The target is a plasmid stabilization protein from Phyllobacteriaceae, or possibly one domain of it: MKIRLTKAAIRDLREAQTHIAADSEEAARQLVLRLDRAITLPGEKPTIGRPTSEKAIREWSVPGLPFLIPYRIADDAVEIIRLFHTSRMRPPHWL

The starting binder is a 70-residue minibinder: MSRDDSDLALFLRLARLYNDAREERRRRGGGDDDDDEYLEALREELEEVFRAASGDARDEMFAFAEALLA

The predicted pose of the binder on its target:
Amino acid sequence: MKIRLTKAAIRDLREAQTHIAADSEEAARQLVLRLDRAITLPGEKPTIGRPTSEKAIREWSVPGLPFLIPYRIADDAVEIIRLFHTSRMRPPHWL
Amino acid sequence: MSRDDSDLALFLRLARLYNDAREERRRRGGGDDDDDEYLEALREELEEVFRAASGDARDEMFAFAEALLA
């Protein structure tokens, strides 16, 4: 399935890069590449994440990174809702 | 590695997302409002990355975008 990002998820990707780049440009570059690959996986395997209490929303914990990817399956695409850093307090709802 | 390298990497990934969405919209014979909003959101973020980049990184970003869309 094709993937799409919400406006918030697009902004999350940029914020992840800028946050790390202050300390290490190489780590920031590697994070961007790993997150870019990670956002494609729900499109390839829509069941990779676990179900949540929000209907049609699944969560995937990215192996080796402190990121959680909530996503939902729509008619013809997987929508990436956030690229959420796990050090932050989880919101009560993704949408 | 310089700050330009991670800015360029981010730009390239967003540009690929933009191009993939644009090609999908073309393949479907045009899009709906959701397709237009998605392309707009990607374009806005690409502009933010471009604006924040150094002059040298901007030149590389521009060359990449020109080659990708050719």

The site spans a strand, target Lys2 to Leu5, and the helical surface that follows. Target Leu5, Ile10, Leu13 and Ile39 offer hydrophobic surface, bordered by basic Arg4, Lys7 and Arg14, polar Gln17, and acidic Glu25 and Asp36. The binder lays two helices across it.

Nothing here is measured: all structures and effects on binding come from a prediction model. Each design makes substitutions in the template, the best binder up to that point, and is compared with it.

## L17V

Leu17, on the binder's first helix, rests against target Leu5 and Ile39. With valine there, predicted affinity falls sharply, and the model cannot place the binder reliably. The shorter, β-branched side chain probably underfills this hydrophobic patch and suits the helix less well.

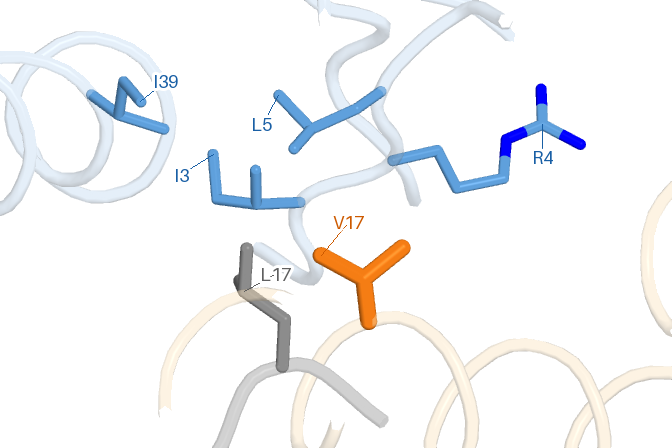
L17V beside target Leu5 and Ile39, with the old side chain gray, the new one orange and target residues blue. The close-ups each come from a single predicted structure, whose polar contacts are dashed; a bond that most other predictions lack is treated as absent in the text.

## Y38K

On the second helix, Tyr38 lies against target Arg4, Leu5 and Ile10. Lysine is expected to reduce affinity greatly, and no dependable binding mode emerges. Losing the ring's broad surface is the likely cause, perhaps compounded by a positive charge near target Arg4.

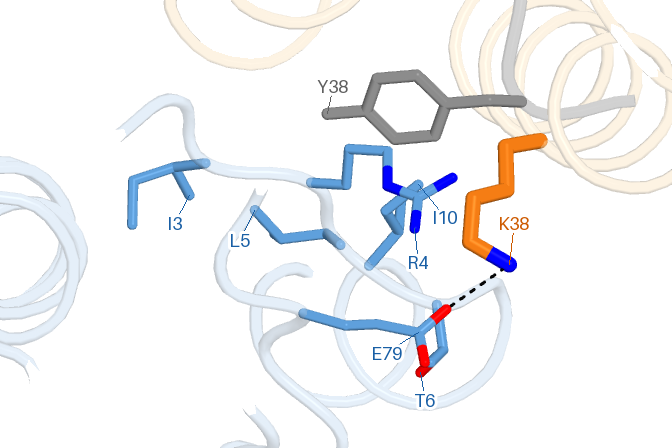
Y38K with target Arg4, Leu5 and Ile10.

## S6N+E48R

Binder Ser6 hydrogen-bonds to target Gln17 and Glu25 and nestles against Ala28 and Arg29, while binder Glu48 grazes target Arg14. Computed binding goes down. Asn6 keeps only a hydrogen bond to the target's Gln17 backbone, and Arg48 brings its positive charge up against Arg14. Either could be responsible.

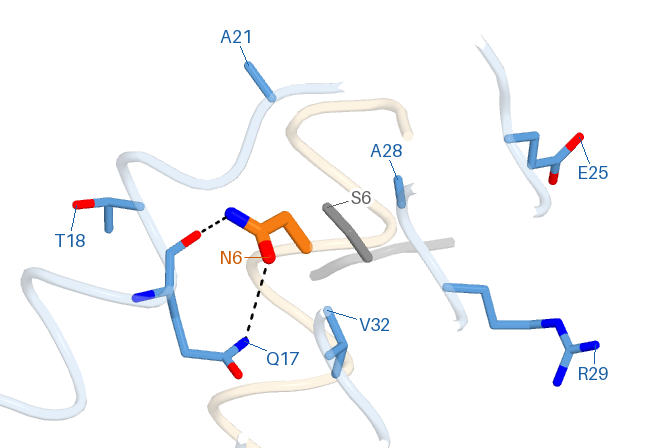
S6N with target Gln17, Glu25, Ala28 and Arg29.

## R3A

Arg3, in the binder's N-terminal loop, leans on target Glu25. Trimming it to alanine is expected to enhance affinity, and this design becomes the template. Ala3 still touches Glu25 and no new interaction appears, so the contacts leave the gain unexplained.

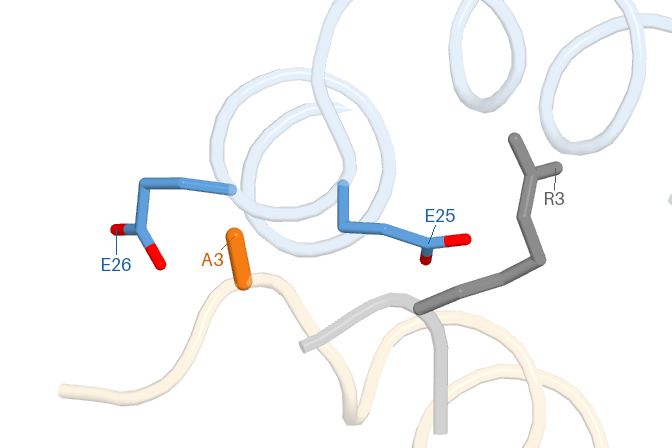
R3A near target Glu25 and Glu26, with the old binder laid onto the new pose.

## L17F+E45M

In this template, binder Leu17 touches target Leu5, while Glu45 lies along target Ile10, Arg11 and Arg14, forming a salt bridge with the last. Predicted affinity rises, and both substitutions are carried forward.

Phe17 reaches target Ile3 as well as Leu5, and Met45 keeps the glutamate's neighbors without its charge. Salt bridges also appear from binder Asp7 to target Arg14 and from binder Glu48 to target Arg11. Fuller hydrophobic coverage plausibly helps, though neither substitution can be credited alone.

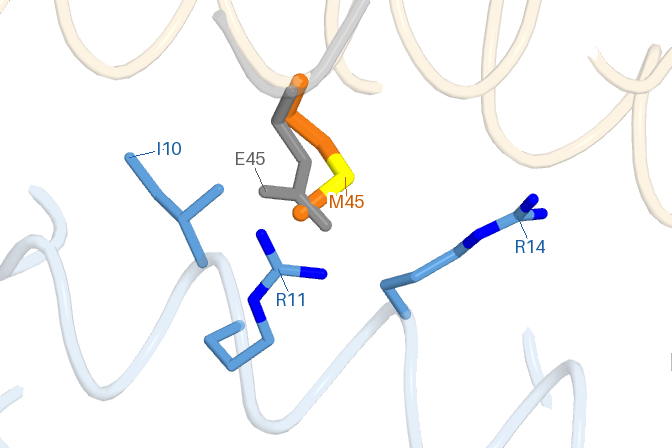
E45M with target Ile10, Arg11 and Arg14.

## R27H+V49Q

Binder Arg27 sits near the similarly charged target Lys2, and Val49 contacts target Arg14. Computed binding drops steeply. His27 makes no lasting contact and Gln49 adds a hydrogen bond to Arg14, both seemingly harmless changes. The salt bridge from binder Glu44 to target Lys7 disappears, but the contacts hardly explain so large a loss.

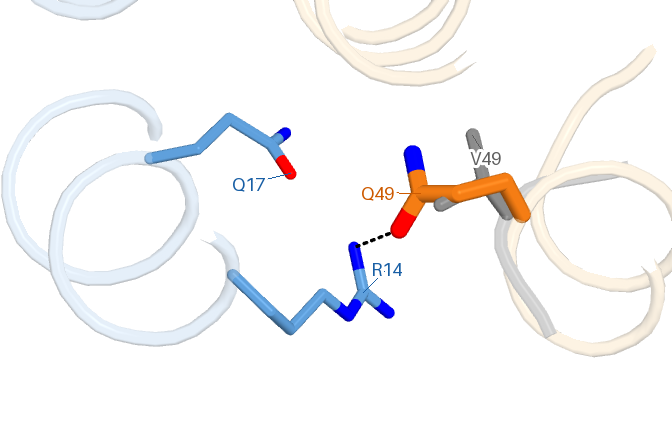
V49Q with target Arg14 and Gln17.

## R13Y+Y38D

Binder Arg13 forms a salt bridge with target Asp36. Tyr38 covers target Arg4 and Leu5 and hydrogen-bonds to the Leu5 backbone. The pair is expected to reduce affinity.

Tyr13 touches target Leu13 and Asp36 without the charge pairing, and Asp38 gives up the ring's contacts and lies near acidic target Glu79. The binder's salt bridges to target Lys2 and Arg4 go too. Since both lysine and aspartate at 38 appear in poorer designs, the ring probably matters.

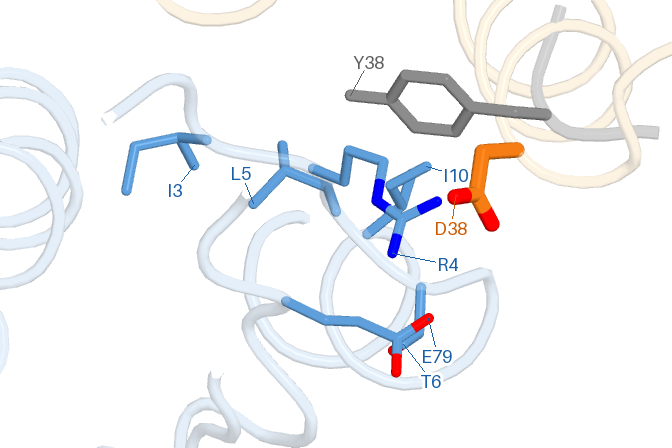
Y38D with target Arg4, Leu5 and Glu79.

## D4S

Asp4, at the start of the binder's first helix, only brushes target Glu25. Predicted affinity is essentially unchanged with serine, so the template stays. Ser4 is just as peripheral, which suggests this position contributes little.

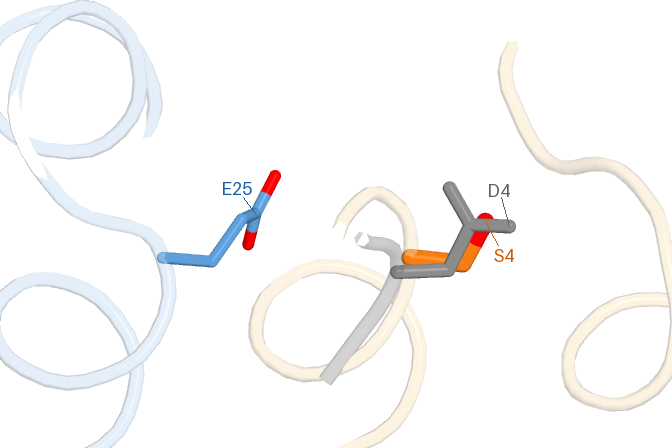
D4S beside target Glu25.

## L10P+A41L

Binder Leu10 sits among target Leu13, Arg14 and Val32, and Ala41 meets target Lys7. Computed binding goes down a long way. The binder adopts a different pose, with Pro10 against target Val32, Leu33 and Asp36 and Leu41 still at Lys7. Proline, which cannot donate a helical hydrogen bond, is the likelier culprit, though the extra bulk at 41 may contribute.

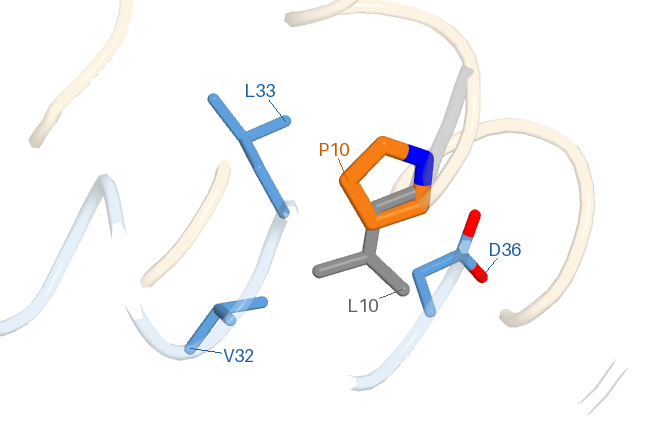
L10P with target Val32, Leu33 and Asp36, the old binder laid onto the new pose.

## D34A+A52E

Binder Asp34 hydrogen-bonds through its backbone to target Arg4, and Ala52 lies at the edge of target Arg14. Together the substitutions are expected to enhance affinity, and this design is the new template. Ala34 keeps only a light touch on Arg4, while Glu52 forms a salt bridge with Arg14. That pairing is an attractive explanation, though it is never tested separately.

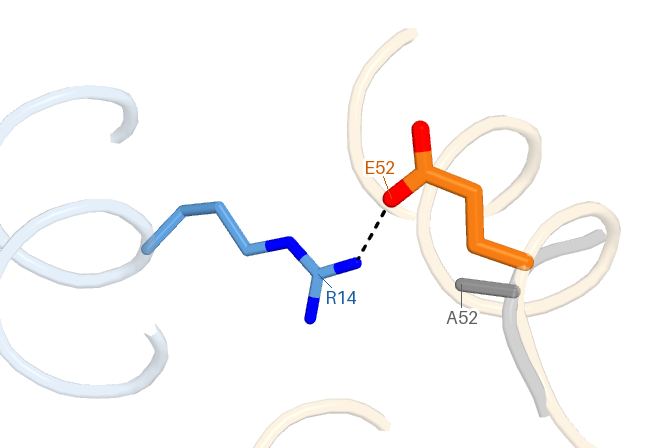
A52E beside target Arg14.

## A9V+E24Q

Binder Ala9 skims target Arg29 and Val32, and Glu24 forms a salt bridge with target Lys2. Predicted affinity holds about level, and the template is kept. Val9 settles against target Arg29, Val32 and Leu33, while Gln24 loses the bridge. A gain and a loss may cancel, or both may be negligible.

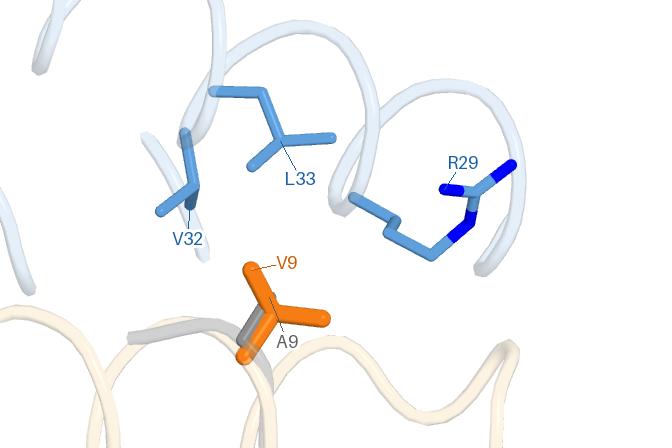
A9V with target Arg29, Val32 and Leu33.

## L14Y+E44W

Binder Leu14 has marginal contact with target Leu13, and Glu44 forms a salt bridge with target Lys7. Predicted affinity falls heavily, with no trustworthy placement of the binder. Tyrosine may crowd the interface or the binder's own core, and tryptophan cannot make the salt bridge, but their shares cannot be separated.

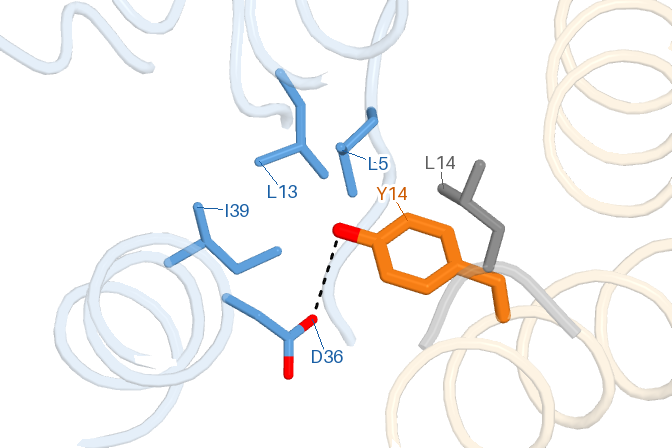
L14Y with target Leu5, Leu13, Asp36 and Ile39.

## D7P

Binder Asp7 pairs with target Arg14 and hydrogen-bonds to target Gln17. With proline, computed binding goes down. Pro7 merely grazes target Gln17 and Glu25, and binder Tyr38 loses its hydrogen bond to the target's Leu5 backbone. The missing carboxylate is a likely cause, along with possible strain in the helix.

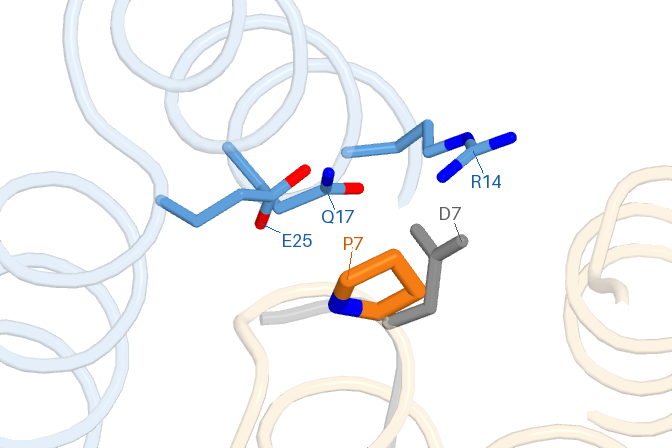
D7P with target Arg14, Gln17 and Glu25.

## F17D

Binder Phe17 now covers target Ile3, Leu5 and Ile39. Aspartate is expected to reduce affinity drastically, and the model finds no convincing complex. Burying a charge among these side chains would be costly, and together with the valine result this suggests that the position needs hydrophobic bulk.

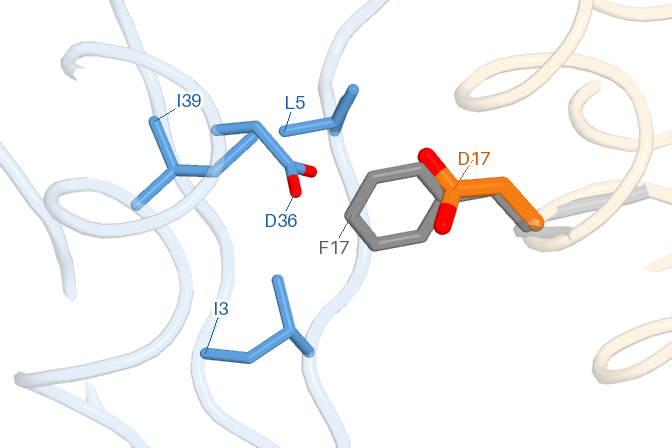
F17D with target Ile3, Leu5, Asp36 and Ile39, the variant laid onto the earlier design's pose.

## A9V

Here the substitution at binder Ala9, on the fringe of target Arg29 and Val32, comes alone. Computed binding hardly moves, and alanine stays. Val9 again contacts target Arg29, Val32 and Leu33, apparently to no benefit. That implies E24Q was also close to neutral, and the bridge to target Lys2 dispensable.

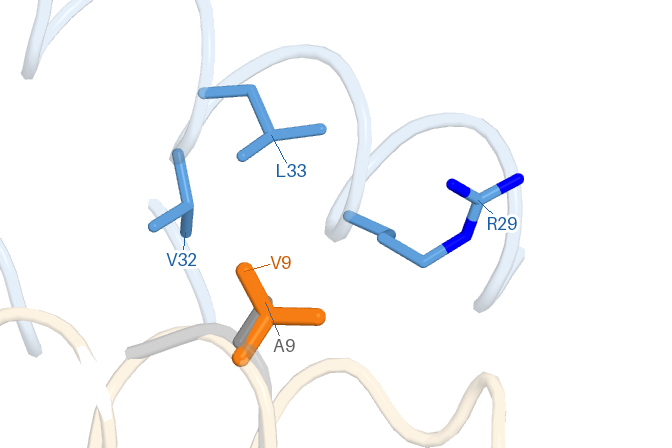
A9V alone, with target Arg29, Val32 and Leu33.

## S2Y+R13W

Ser2, in the binder's opening loop, lightly touches target Glu25, while Arg13 holds its salt bridge to target Asp36. Predicted affinity falls. Tyr2 finds no steady partner. Trp13 spreads over target Leu13, Val32, Leu35, Asp36 and Ile39, but the bridge is gone and binder Leu10 leaves target Val32. As with tyrosine at 13, added surface may not repay the lost charge, although neither aromatic is tested alone.

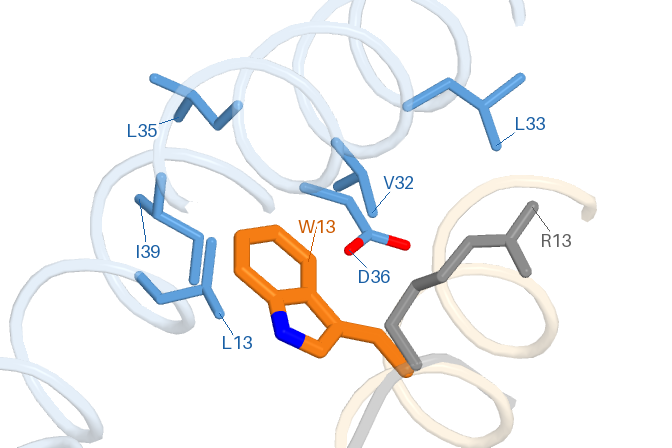
R13W with target Leu13, Val32, Leu35, Asp36 and Ile39.

## S2K+S6L

Binder Ser2 is at the margin of target Glu25, whereas Ser6 tucks against target Ala28 and Arg29 and hydrogen-bonds to Gln17 and Glu25. A large drop in computed binding follows.

Lys2 remains peripheral. Leu6 shifts to target Ile20 and Ala21 without those hydrogen bonds, and binder Asp7 loses both target Arg14 and Gln17. Asparagine at 6 also accompanied the loss of the Asp7 bond to Gln17, so a larger residue probably dislodges this end of the helix.

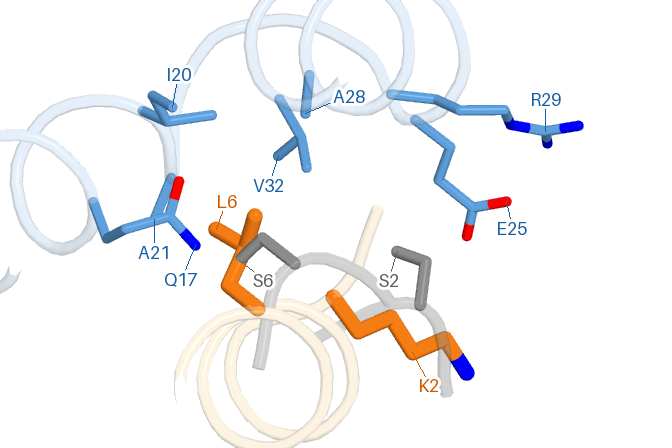
S6L, made together with S2K, with target Gln17, Ile20, Ala21 and Glu25.

## A3Y

Binder Ala3 has no persistent target contact in the current template. Tyrosine is expected to leave affinity about the same, and it is not adopted. Tyr3 also stays clear of the target, so the earlier gain from R3A may reflect removing arginine more than any need for a small residue.

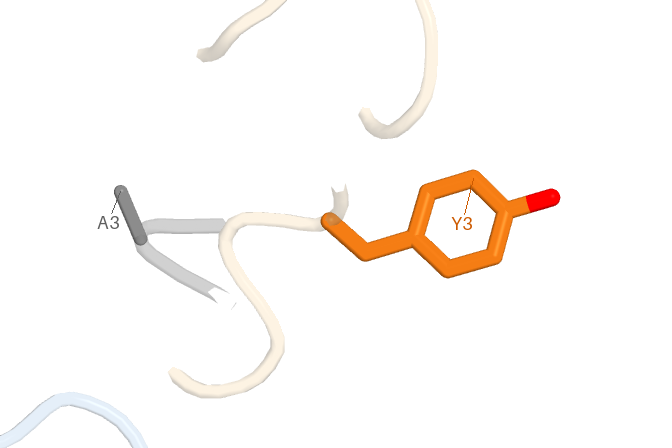
A3Y, with the old binder laid onto the new pose and no target residue near enough to draw.

## What the target wants

The best design overall carries R3A+L17F+D34A+E45M+A52E. Its interface is confidently modelled, and its predicted affinity is far above that of the starting binder: MSADDSDLALFLRLARFYNDAREERRRRGGGDDADDEYLEALREMLEEVFREASGDARDEMFAFAEALLA

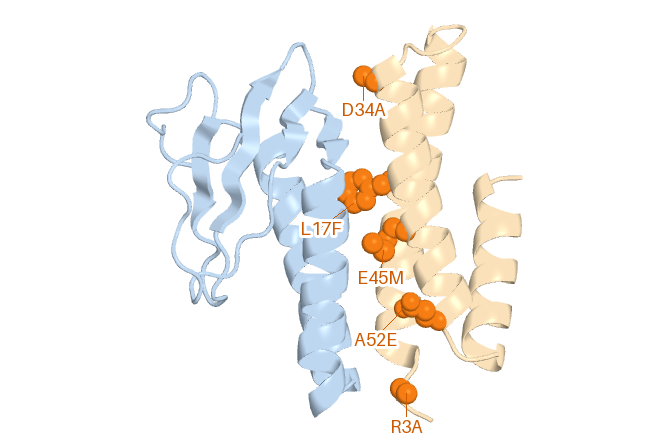
The final complex, with the target pale blue, the binder pale orange and side chains that differ from the start as orange spheres.

The predictions favor a large hydrophobic residue at binder position 17, over target Ile3, Leu5 and Ile39, and tyrosine at 38, against target Arg4 and Leu5. Single substitutions support both. Binder Leu10, Leu42 and Met45 extend the nonpolar contact over target Leu13 and Ile10, though their individual worth is less certain.

Around that core, the favored binder complements the target's charges. Its Asp7, Glu48 and Glu52 gather around target Arg14, with Glu48 also reaching Arg11. Binder Asp35 meets target Arg4, Glu44 meets Lys7, and Arg13 meets Asp36. Position 6 seems to need a small hydrogen-bonding residue, serine, between target Gln17 and Glu25.

The predictions argue against shrinking position 17, putting a charge at 17 or 38, and proline at 7. Paired substitutions also caution against proline at 10, enlarging Ser6, trading Arg13 for an aromatic and placing a positive charge by target Arg14. The replacements tried for binder Ala3, Asp4, Ala9 and Glu24 make little computed difference, and extra contact alone is no guarantee of higher predicted affinity.